# Substitutions at the interface between a nanobody and a ComF family protein

The binder covered a mixed surface on a ComF family protein from Kerstersia gyiorum: an aromatic patch formed by a loop and a helix, a threonine-rich loop, and several nearby arginines and lysines. All structures and effects on binding were computed rather than measured, and the predictions may be mistaken.

Target sequence: MPCAACLADLRQGQQRLPPLALAGLASICEAFAYTPPGDVLVWQYKVELRLRHARLLANLMADAWLAQAGSAPRRVLVPVPSSRRSLQRRGFNPARELSRHLARRLGAEEQPAWLRRTETEHKQAALGRQARRAILDGVFHCPQRIGGNAVLLVDDVVTTGSTASAAALALKAAGASSVALLAAARVPPPDWATDT

Starting nanobody sequence: QVQLVESGGGLVQPGGSLRLSCAASGSLGFVLRVGWYRQAPGEQRESVASMFSFGTIEYADSVKGRFTISRDNAKNTVALQMNSLKPEDTAVYYCHADLLYDSDLDDYWGQGTQVTVSS

Predicted starting complex, target first:
């Protein structure tokens, strides 16, 4: 477990994040901001492939979700699938590992098969939110009807949120009554950049 | 589409200096790591200098104290100041960036710029 000072720093960074609203998502919850010390935690998990961090991150995510959601009805957990290129580089889906730990921690059902990702060979451009959303159109689908279930979409990091929005719209098209996003970290927009 | 374009390479005498610059076309996503690699003929491409999103800077042992990586946010560029150049530094130098697009991690390479250290 992080020390009390580290937890306070994580909480303080999260409190500075601006609101984010995206099509298809009823709410967005993150455990912390991608700022010190959270940036190191995410980097160690995602880039240095320290899979043992998955339980720590999932516990922080569960705490944040329970604080936000209160006694709301339970949601089915669905991890965001990695792209083929990301899987080839890392060898695992970081969101799926978090989702496994979250399901145990929250006593929730996990349905990773509800969300499929179409393979693509072109690199995604570093474009604004609207252009990136257009590129992601049709990338995700749910291969079955999901009967009005409320979904908690699980991801490790959110920058623009376009990926989660595309995933959420696919789940809603399959019948999800509501989709919320739970991420380990959210990257604050840079103060000097106009790209969002 | 993101393109990385290097400039500042050239021919220099031993002991001289060069400054490489890497400019990105368009707006980058969130940059996890940006830096420089080099490759001499017949050798593997090696990391020279890296700047990470969390503020850490790393250098190859062979260039420590001689090379400095820096970022100019106003120009959206990353630079490599190379001092006390040696013939062993002769290589094609590549700009490289690891970018984060939500959960997706992707990378981009520049085309490379030749640095030649010769008398």
């Amino acid at each position: 477990m992080p020390c009390a000072a580290c937890l306070a720093d994580l909480r303080q960074g999260q409190q500075r994040l601006p609101p984010l609203a995206l099509a298809g998502l009823a709410s967005i919850c993150e455990a912390f901001a991608y700022t010190p010390p959270g940036d190191v935690l995410v980097w160690q998990y995602k880039v240095e492939l320290r899979l043992r961090h998955a339980r720590l991150l999932a516990n922080l995510m569960a705490d944040a979700w329970l604080a936000q959601a209160g006694s709301a009805p339970r949601r089915v957990l669905v991890p965001v699938p990695s792209s083929r290129r990301s899987l080839q580089r890392r060898g695992f889906n970081p969101a799926r590992e978090l989702s496994r730990h979250l399901a145990r921690r929250l006593g929730a059902e996990e349905q990773p098969a509800w969300l499929r990702r179409t393979e693509t060979e072109h690199k995604q451009a570093a474009l604004g939110r609207q252009a990136r959303r257009a590129i992601l159109d049709g990338v995700f689908h749910c291969p079955q009807r999901i009967g009005g279930n409320a979904v908690l979409l699980v991801d490790d990091v959110v920058t623009t949120g376009s990926t989660a929005s595309a995933a959420a719209l696919a789940l809603k098209a399959a019948g999800a009554s509501s989709v919320a996003l739970l991420a380990a970290a959210r990257v604050p927009p840079p103060d000097w950049a106009t790209d969002t | 589409q993101v393109q990385l374009v290097e400039s500042g390479g050239g021919l220099v005498q031993p002991g001289g200096s060069l400054r490489l610059s890497c400019a990105a076309s368009g707006s980058l996503g969130f940059v996890l790591r940006v830096g420089w690699y080099r490759q001499a003929p017949g050798e593997q491409r090696e990391s020279v200098a890296s700047m990470f999103s969390f503020g850490t800077i790393e250098y190859a042992d062979s260039v420590k104290g001689r090379f400095t990586i820096s970022r100019d946010n106003a120009k959206n560029t990353v630079a490599l100041q190379m001092n006390s150049l040696k013939p062993e530094d002769t290589a094609v130098y590549y700009c490289h960036a690891d970018l984060l697009y939500d959960s997706d991690l992707d990378d981009y390479w520049g085309q490379g710029t030749q640095v030649t250290v010769s008398s």

Residues are numbered sequentially along each chain, not by an antibody scheme. Initially, the binder's CDR1 and CDR2 loops lay against target Y34 and W43, while CDR3 reached the T159–T163 segment and the basic residues. Each candidate was compared with the parent sequence, meaning the best design up to that point. All substitutions were in the binder.

## CDR1 and the aromatic patch

The first candidate carried L32->M, at a leucine that packed against target Y34. Predicted affinity increased, and this became the parent sequence. Methionine retained Y34 and also reached target V42, W43 and V47, although binder S53 lost a hydrogen bond to Y34. The longer, unbranched side chain probably fitted the hydrophobic face of the helix better.

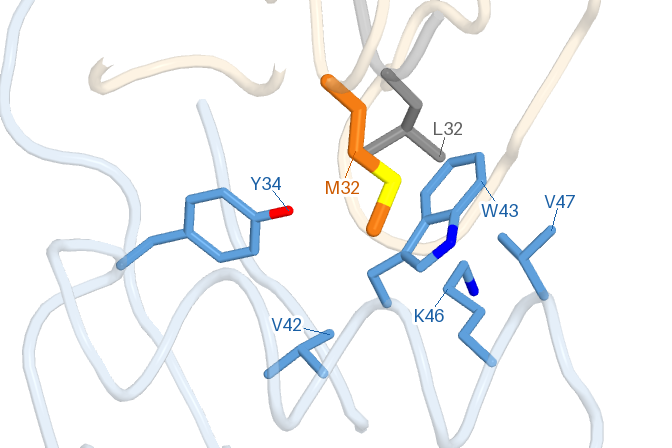
L32->M with target Y34, V42, W43, K46 and V47; in the close-ups, the old side chain is gray, the new one orange and target residues blue. Each close-up shows one of several predicted models, with close polar atoms joined by dashes; the text follows the consensus of the predictions, so the two can differ.

R33->W replaced an arginine that rested on target W43. The calculation disfavored it. The tryptophan found no stable partner, which suggests that a rigid ring could not follow the path the flexible arginine took to W43.

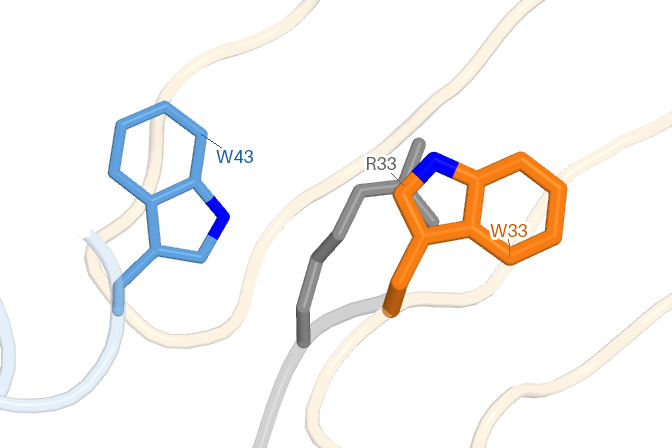
R33->W, shown with target W43.

## CDR2 and CDR3 contacts

In CDR3, L100->F altered a residue that packed against target K46. Predicted affinity was lower. The phenylalanine contacted target Y34, V157, T159 and V187, but binder F30 and M32 both lost Y34. The ring appeared to displace its neighbors, so its additional contacts came at a cost.

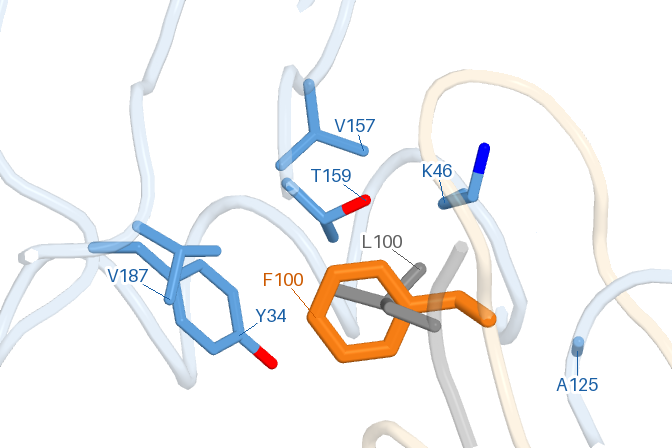
L100->F with target Y34, K46, A125, V157, T159 and V187.

S53->G+L99->I changed a CDR2 serine that only grazed target Y34 and a CDR3 leucine with no persistent contact. Predicted affinity was essentially unchanged, and the parent sequence was kept. Neither new residue engaged the target, consistent with both positions being peripheral in this pose.

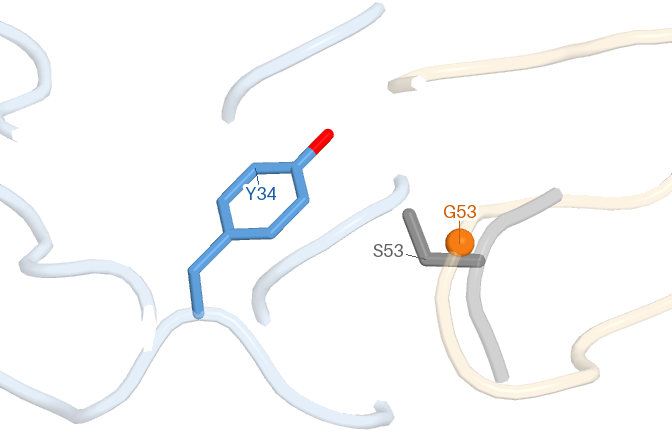
The S53->G substitution beside target Y34.

The next candidate was F54->M+D106->L. Binder F54 had covered target Y34, T35, P36 and D39, whereas D106 had no steady partner. Predicted affinity decreased. Methionine kept T35 and P36 and added P188, and the leucine met target R85. Binder D102 also lost hydrogen bonds to the backbone of target T159 and T160. The decrease could not be assigned to either substitution alone.

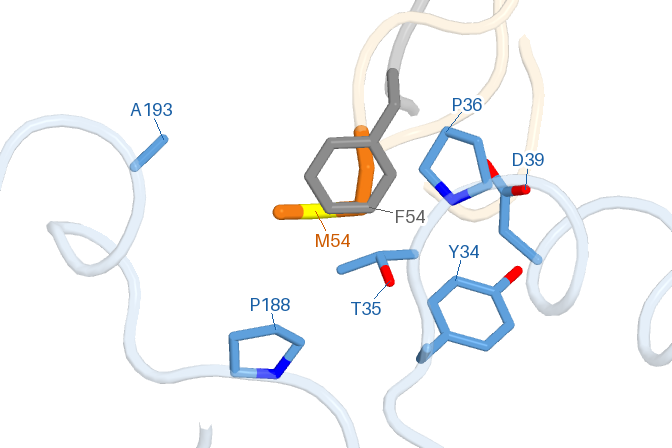
F54->M with target Y34, T35, P36, D39, P188 and A193.

S53->G was then tested alone, again removing the serine at the edge of target Y34. The calculation neither favored nor disfavored it. Glycine made no lasting contact, supporting the inference that the serine hydroxyl contributed little.

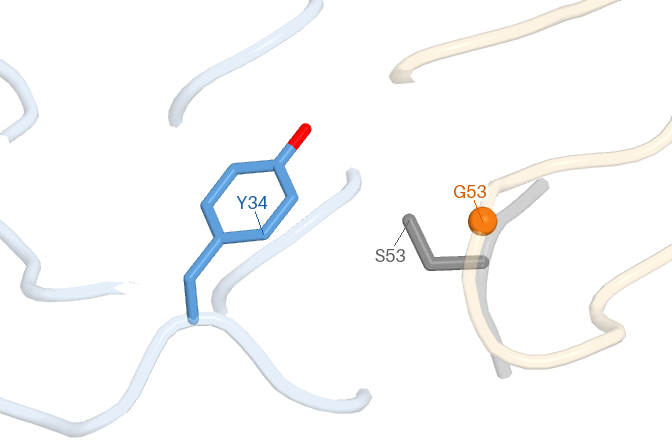
The single substitution S53->G near target Y34.

## CDR3 and the threonine-rich loop

Y101->G removed a ring that lay against target R132. Predicted affinity was much lower. Glycine only brushed target Q124, A125 and T159, while binder D102 lost hydrogen bonds to T159 and T163, and binder S103 lost one to K46. Beyond the lost packing, the added backbone flexibility may have loosened the tip of CDR3.

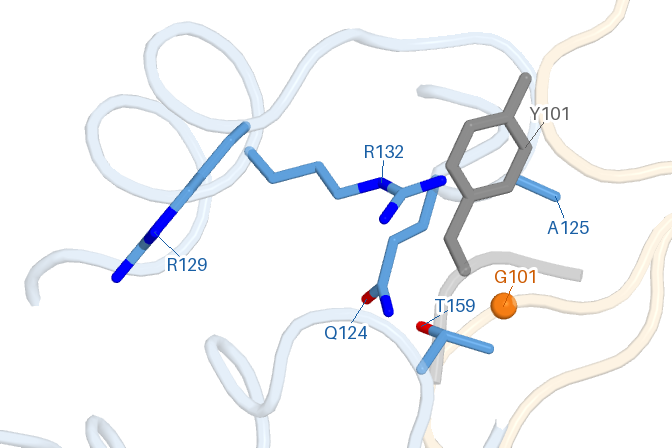
Y101->G with target Q124, A125, R129, R132 and T159.

R33->K+S103->E combined changes in two loops. Binder R33 packed on target W43, and S103 hydrogen-bonded to the target D155 and, through its backbone, to K46 and V157. The pair was strongly disfavored by the calculation. No reliable binding pose emerged, so new contacts could not be read. A larger, acidic residue near D155 was a plausible cause, but the lysine may also have contributed.

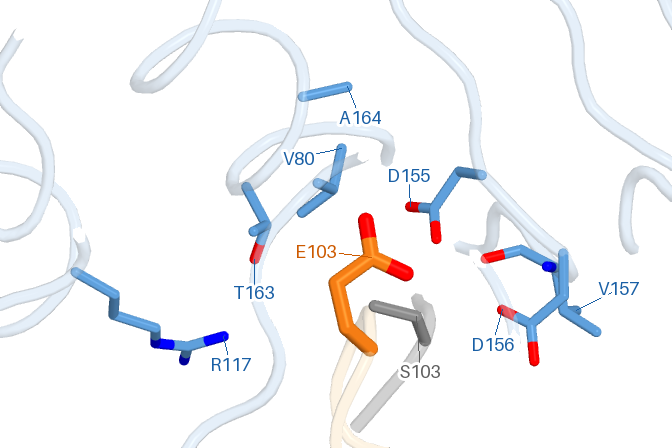
S103->E with target V80, R117, D155, D156, V157, T163 and A164.

In S27->R+L100->S, the original serine made marginal contact with target R129, and the leucine packed against K46. Predicted affinity decreased sharply. Here too, the binder could not be placed with confidence. Loss of hydrophobic bulk at position 100 or repulsion between the new arginine and target R129 could have been responsible; the candidate did not separate them.

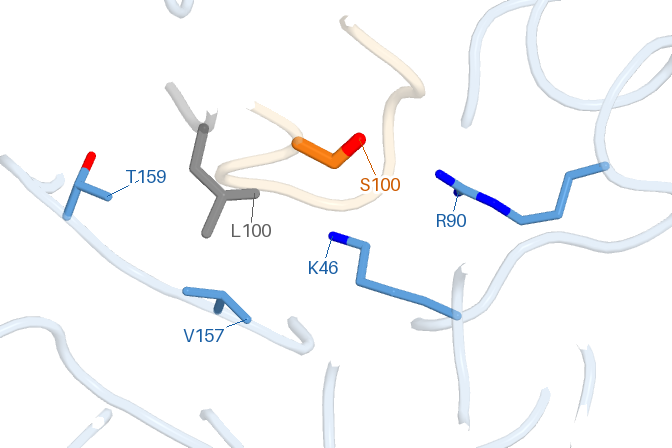
L100->S with target K46, R90, V157 and T159.

L105->G removed a side chain that lightly touched target K46, V47 and R90. Predicted affinity stayed about level, and the parent sequence was retained. Glycine lay loosely near target S86, R89 and R90, and binder D106 gained a salt bridge to R85. The leucine probably supplied little packing, or the new charge pair offset its loss.

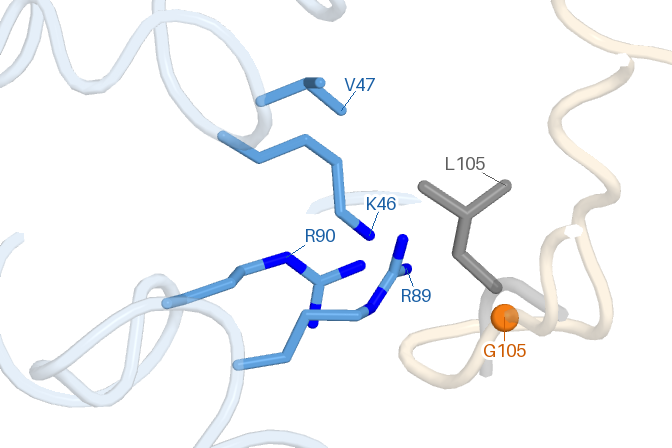
L105->G with target K46, V47, R89 and R90.

## CDR2 and the basic residues

F54->G+D104->E changed the ring lying over target Y34, T35, P36 and D39, together with an aspartate that formed salt bridges to target R117 and R132. Predicted affinity was much higher, and this candidate, which retained M32, became the parent sequence.

The pose shifted. G54 barely contacted the ring's former partners, while E104 kept the R117 salt bridge, gave up R132 and hydrogen-bonded to target S83. Binder F30 gained target T159, V31 reached W192, and the M32 backbone hydrogen-bonded to Y34, although D102 lost some contacts with T159–G161. Removing the ring may have let the binder settle closer, and the longer glutamate may have suited the new position. Neither substitution was tested alone, so the gain belonged to the pair.

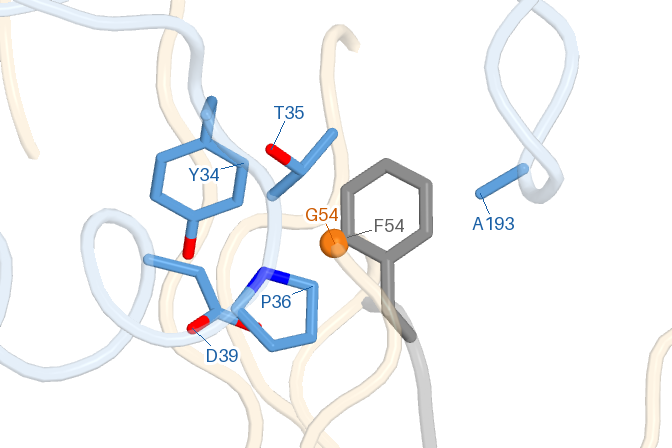
F54->G with target Y34, T35, P36, D39 and A193.

S53->G was revisited in the shifted pose, where the serine packed against target W192. Predicted affinity showed little change, and the serine was kept. Glycine made only faint contact with target Y34 and W192, so the serine's packing appeared dispensable.

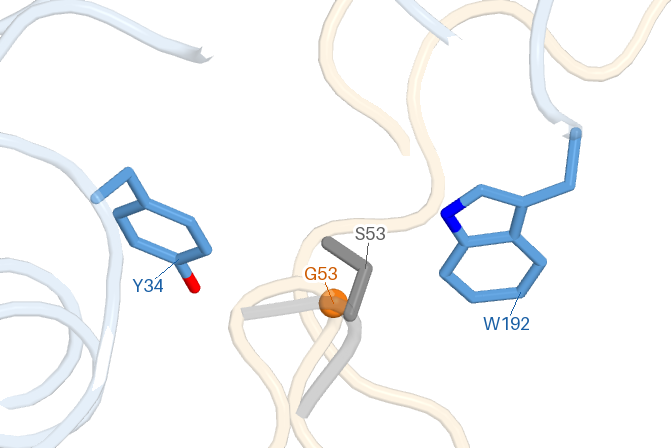
S53->G with target Y34 and W192.

D107->F replaced an aspartate that formed a salt bridge with target R89. The calculation rated it about equal to the parent sequence, which remained in place. The ring packed on target V47 and R89, while binder D102 lost contacts with S162 and T163. Nonpolar packing may have roughly balanced the lost polar interactions.

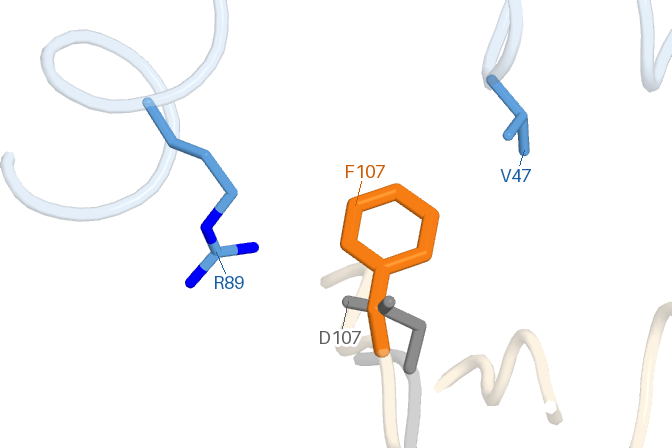
D107->F with target V47 and R89.

## The surface around target W192 and D39

V31->I+S53->K enlarged two residues that both packed on target W192. Predicted affinity fell substantially. Isoleucine stayed on W192, whereas lysine contacted target V187 and P188 and hydrogen-bonded to the P189 backbone. Binder F30 lost target Y34, and M32 lost both its hydrogen bond to Y34 and its packing on W43. The added bulk may have pushed CDR1 off the aromatic patch, though the individual effects were unresolved.

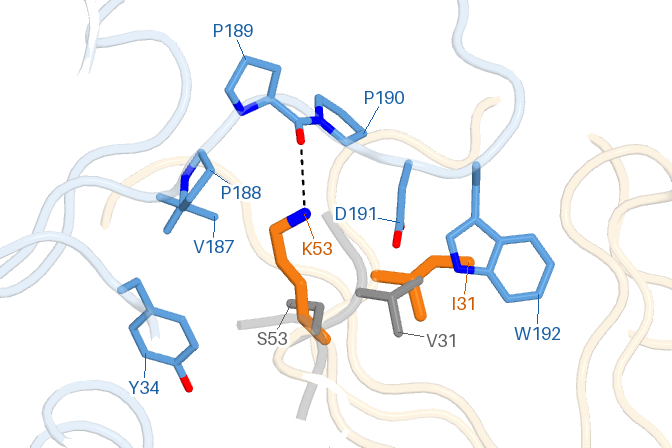
V31->I+S53->K with target Y34, V187, P188, P189, P190, D191 and W192.

G54->D added a side chain where glycine skimmed target Y34, T35, P36 and D39. It was heavily disfavored by the calculation. The aspartate lay close to target D39, binder F52 lost its packing on that residue, and M32 lost its hydrogen bond to Y34. Repulsion between the carboxylates, perhaps with crowding, was the likely cause.

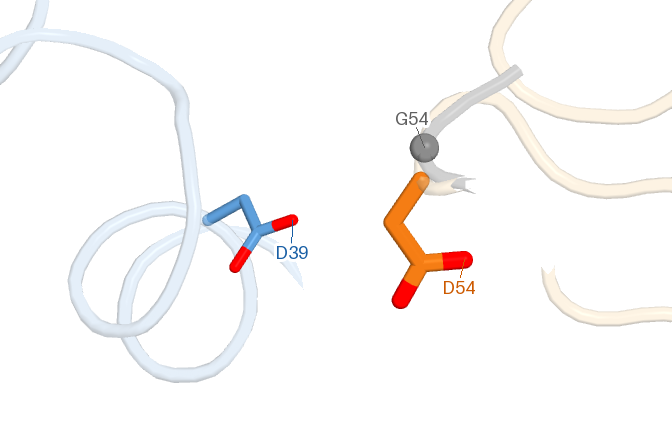
G54->D beside target D39, with the previous binder superimposed on the new pose.

## Features favored by the predictions

The best design carried L32->M+F54->G+D104->E. Its predicted affinity was much higher than that of the starting design, and its interface was modelled with confidence.

Final sequence: QVQLVESGGGLVQPGGSLRLSCAASGSLGFVMRVGWYRQAPGEQRESVASMFSGGTIEYADSVKGRFTISRDNAKNTVALQMNSLKPEDTAVYYCHADLLYDSELDDYWGQGTQVTVSS

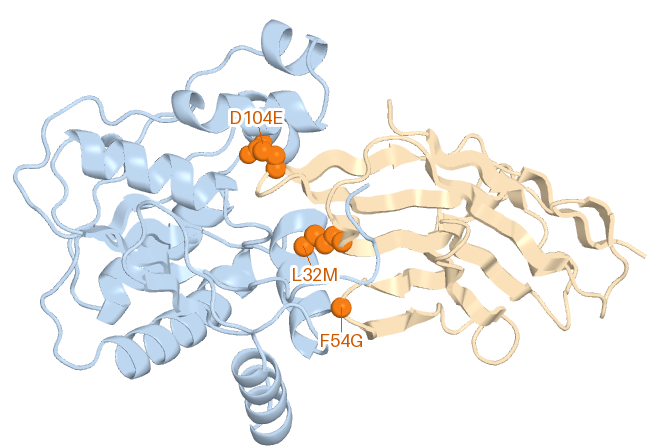
The final complex, with the target pale blue, the binder pale orange and side chains that differ from the start as orange spheres.

On the aromatic patch of target Y34 and W43, the predictions favored flexible methionine at binder position 32, supported by F30, R33 and F52. Glycine at 54 was favored in combination with glutamate at 104. In that pose, binder G55 and T56 hydrogen-bonded to target D39, and V31, S53 and framework R71 packed on W192.

In CDR3, the favored design placed a medium-sized aliphatic residue, L100, against target K46, V157 and T159. It also kept D102, which hydrogen-bonded to target T159, T160 and T163, and the small S103 beside it. Tyrosine was preferred to glycine at 101, although it had no steady contact in the final model. Acidic residues complemented the target arginines: E104 paired with R117, D106 with R85 and R89, and D107 with R89. Binder positions 53 and 105 each tolerated glycine, and 107 tolerated phenylalanine.

The predictions argued against tryptophan at 33, phenylalanine at 100, glycine at 101 and aspartate at 54, next to target D39. Paired substitutions also suggested caution, with less certainty, about extra bulk at 31 and 53, an acid at 103 and a small polar residue at 100.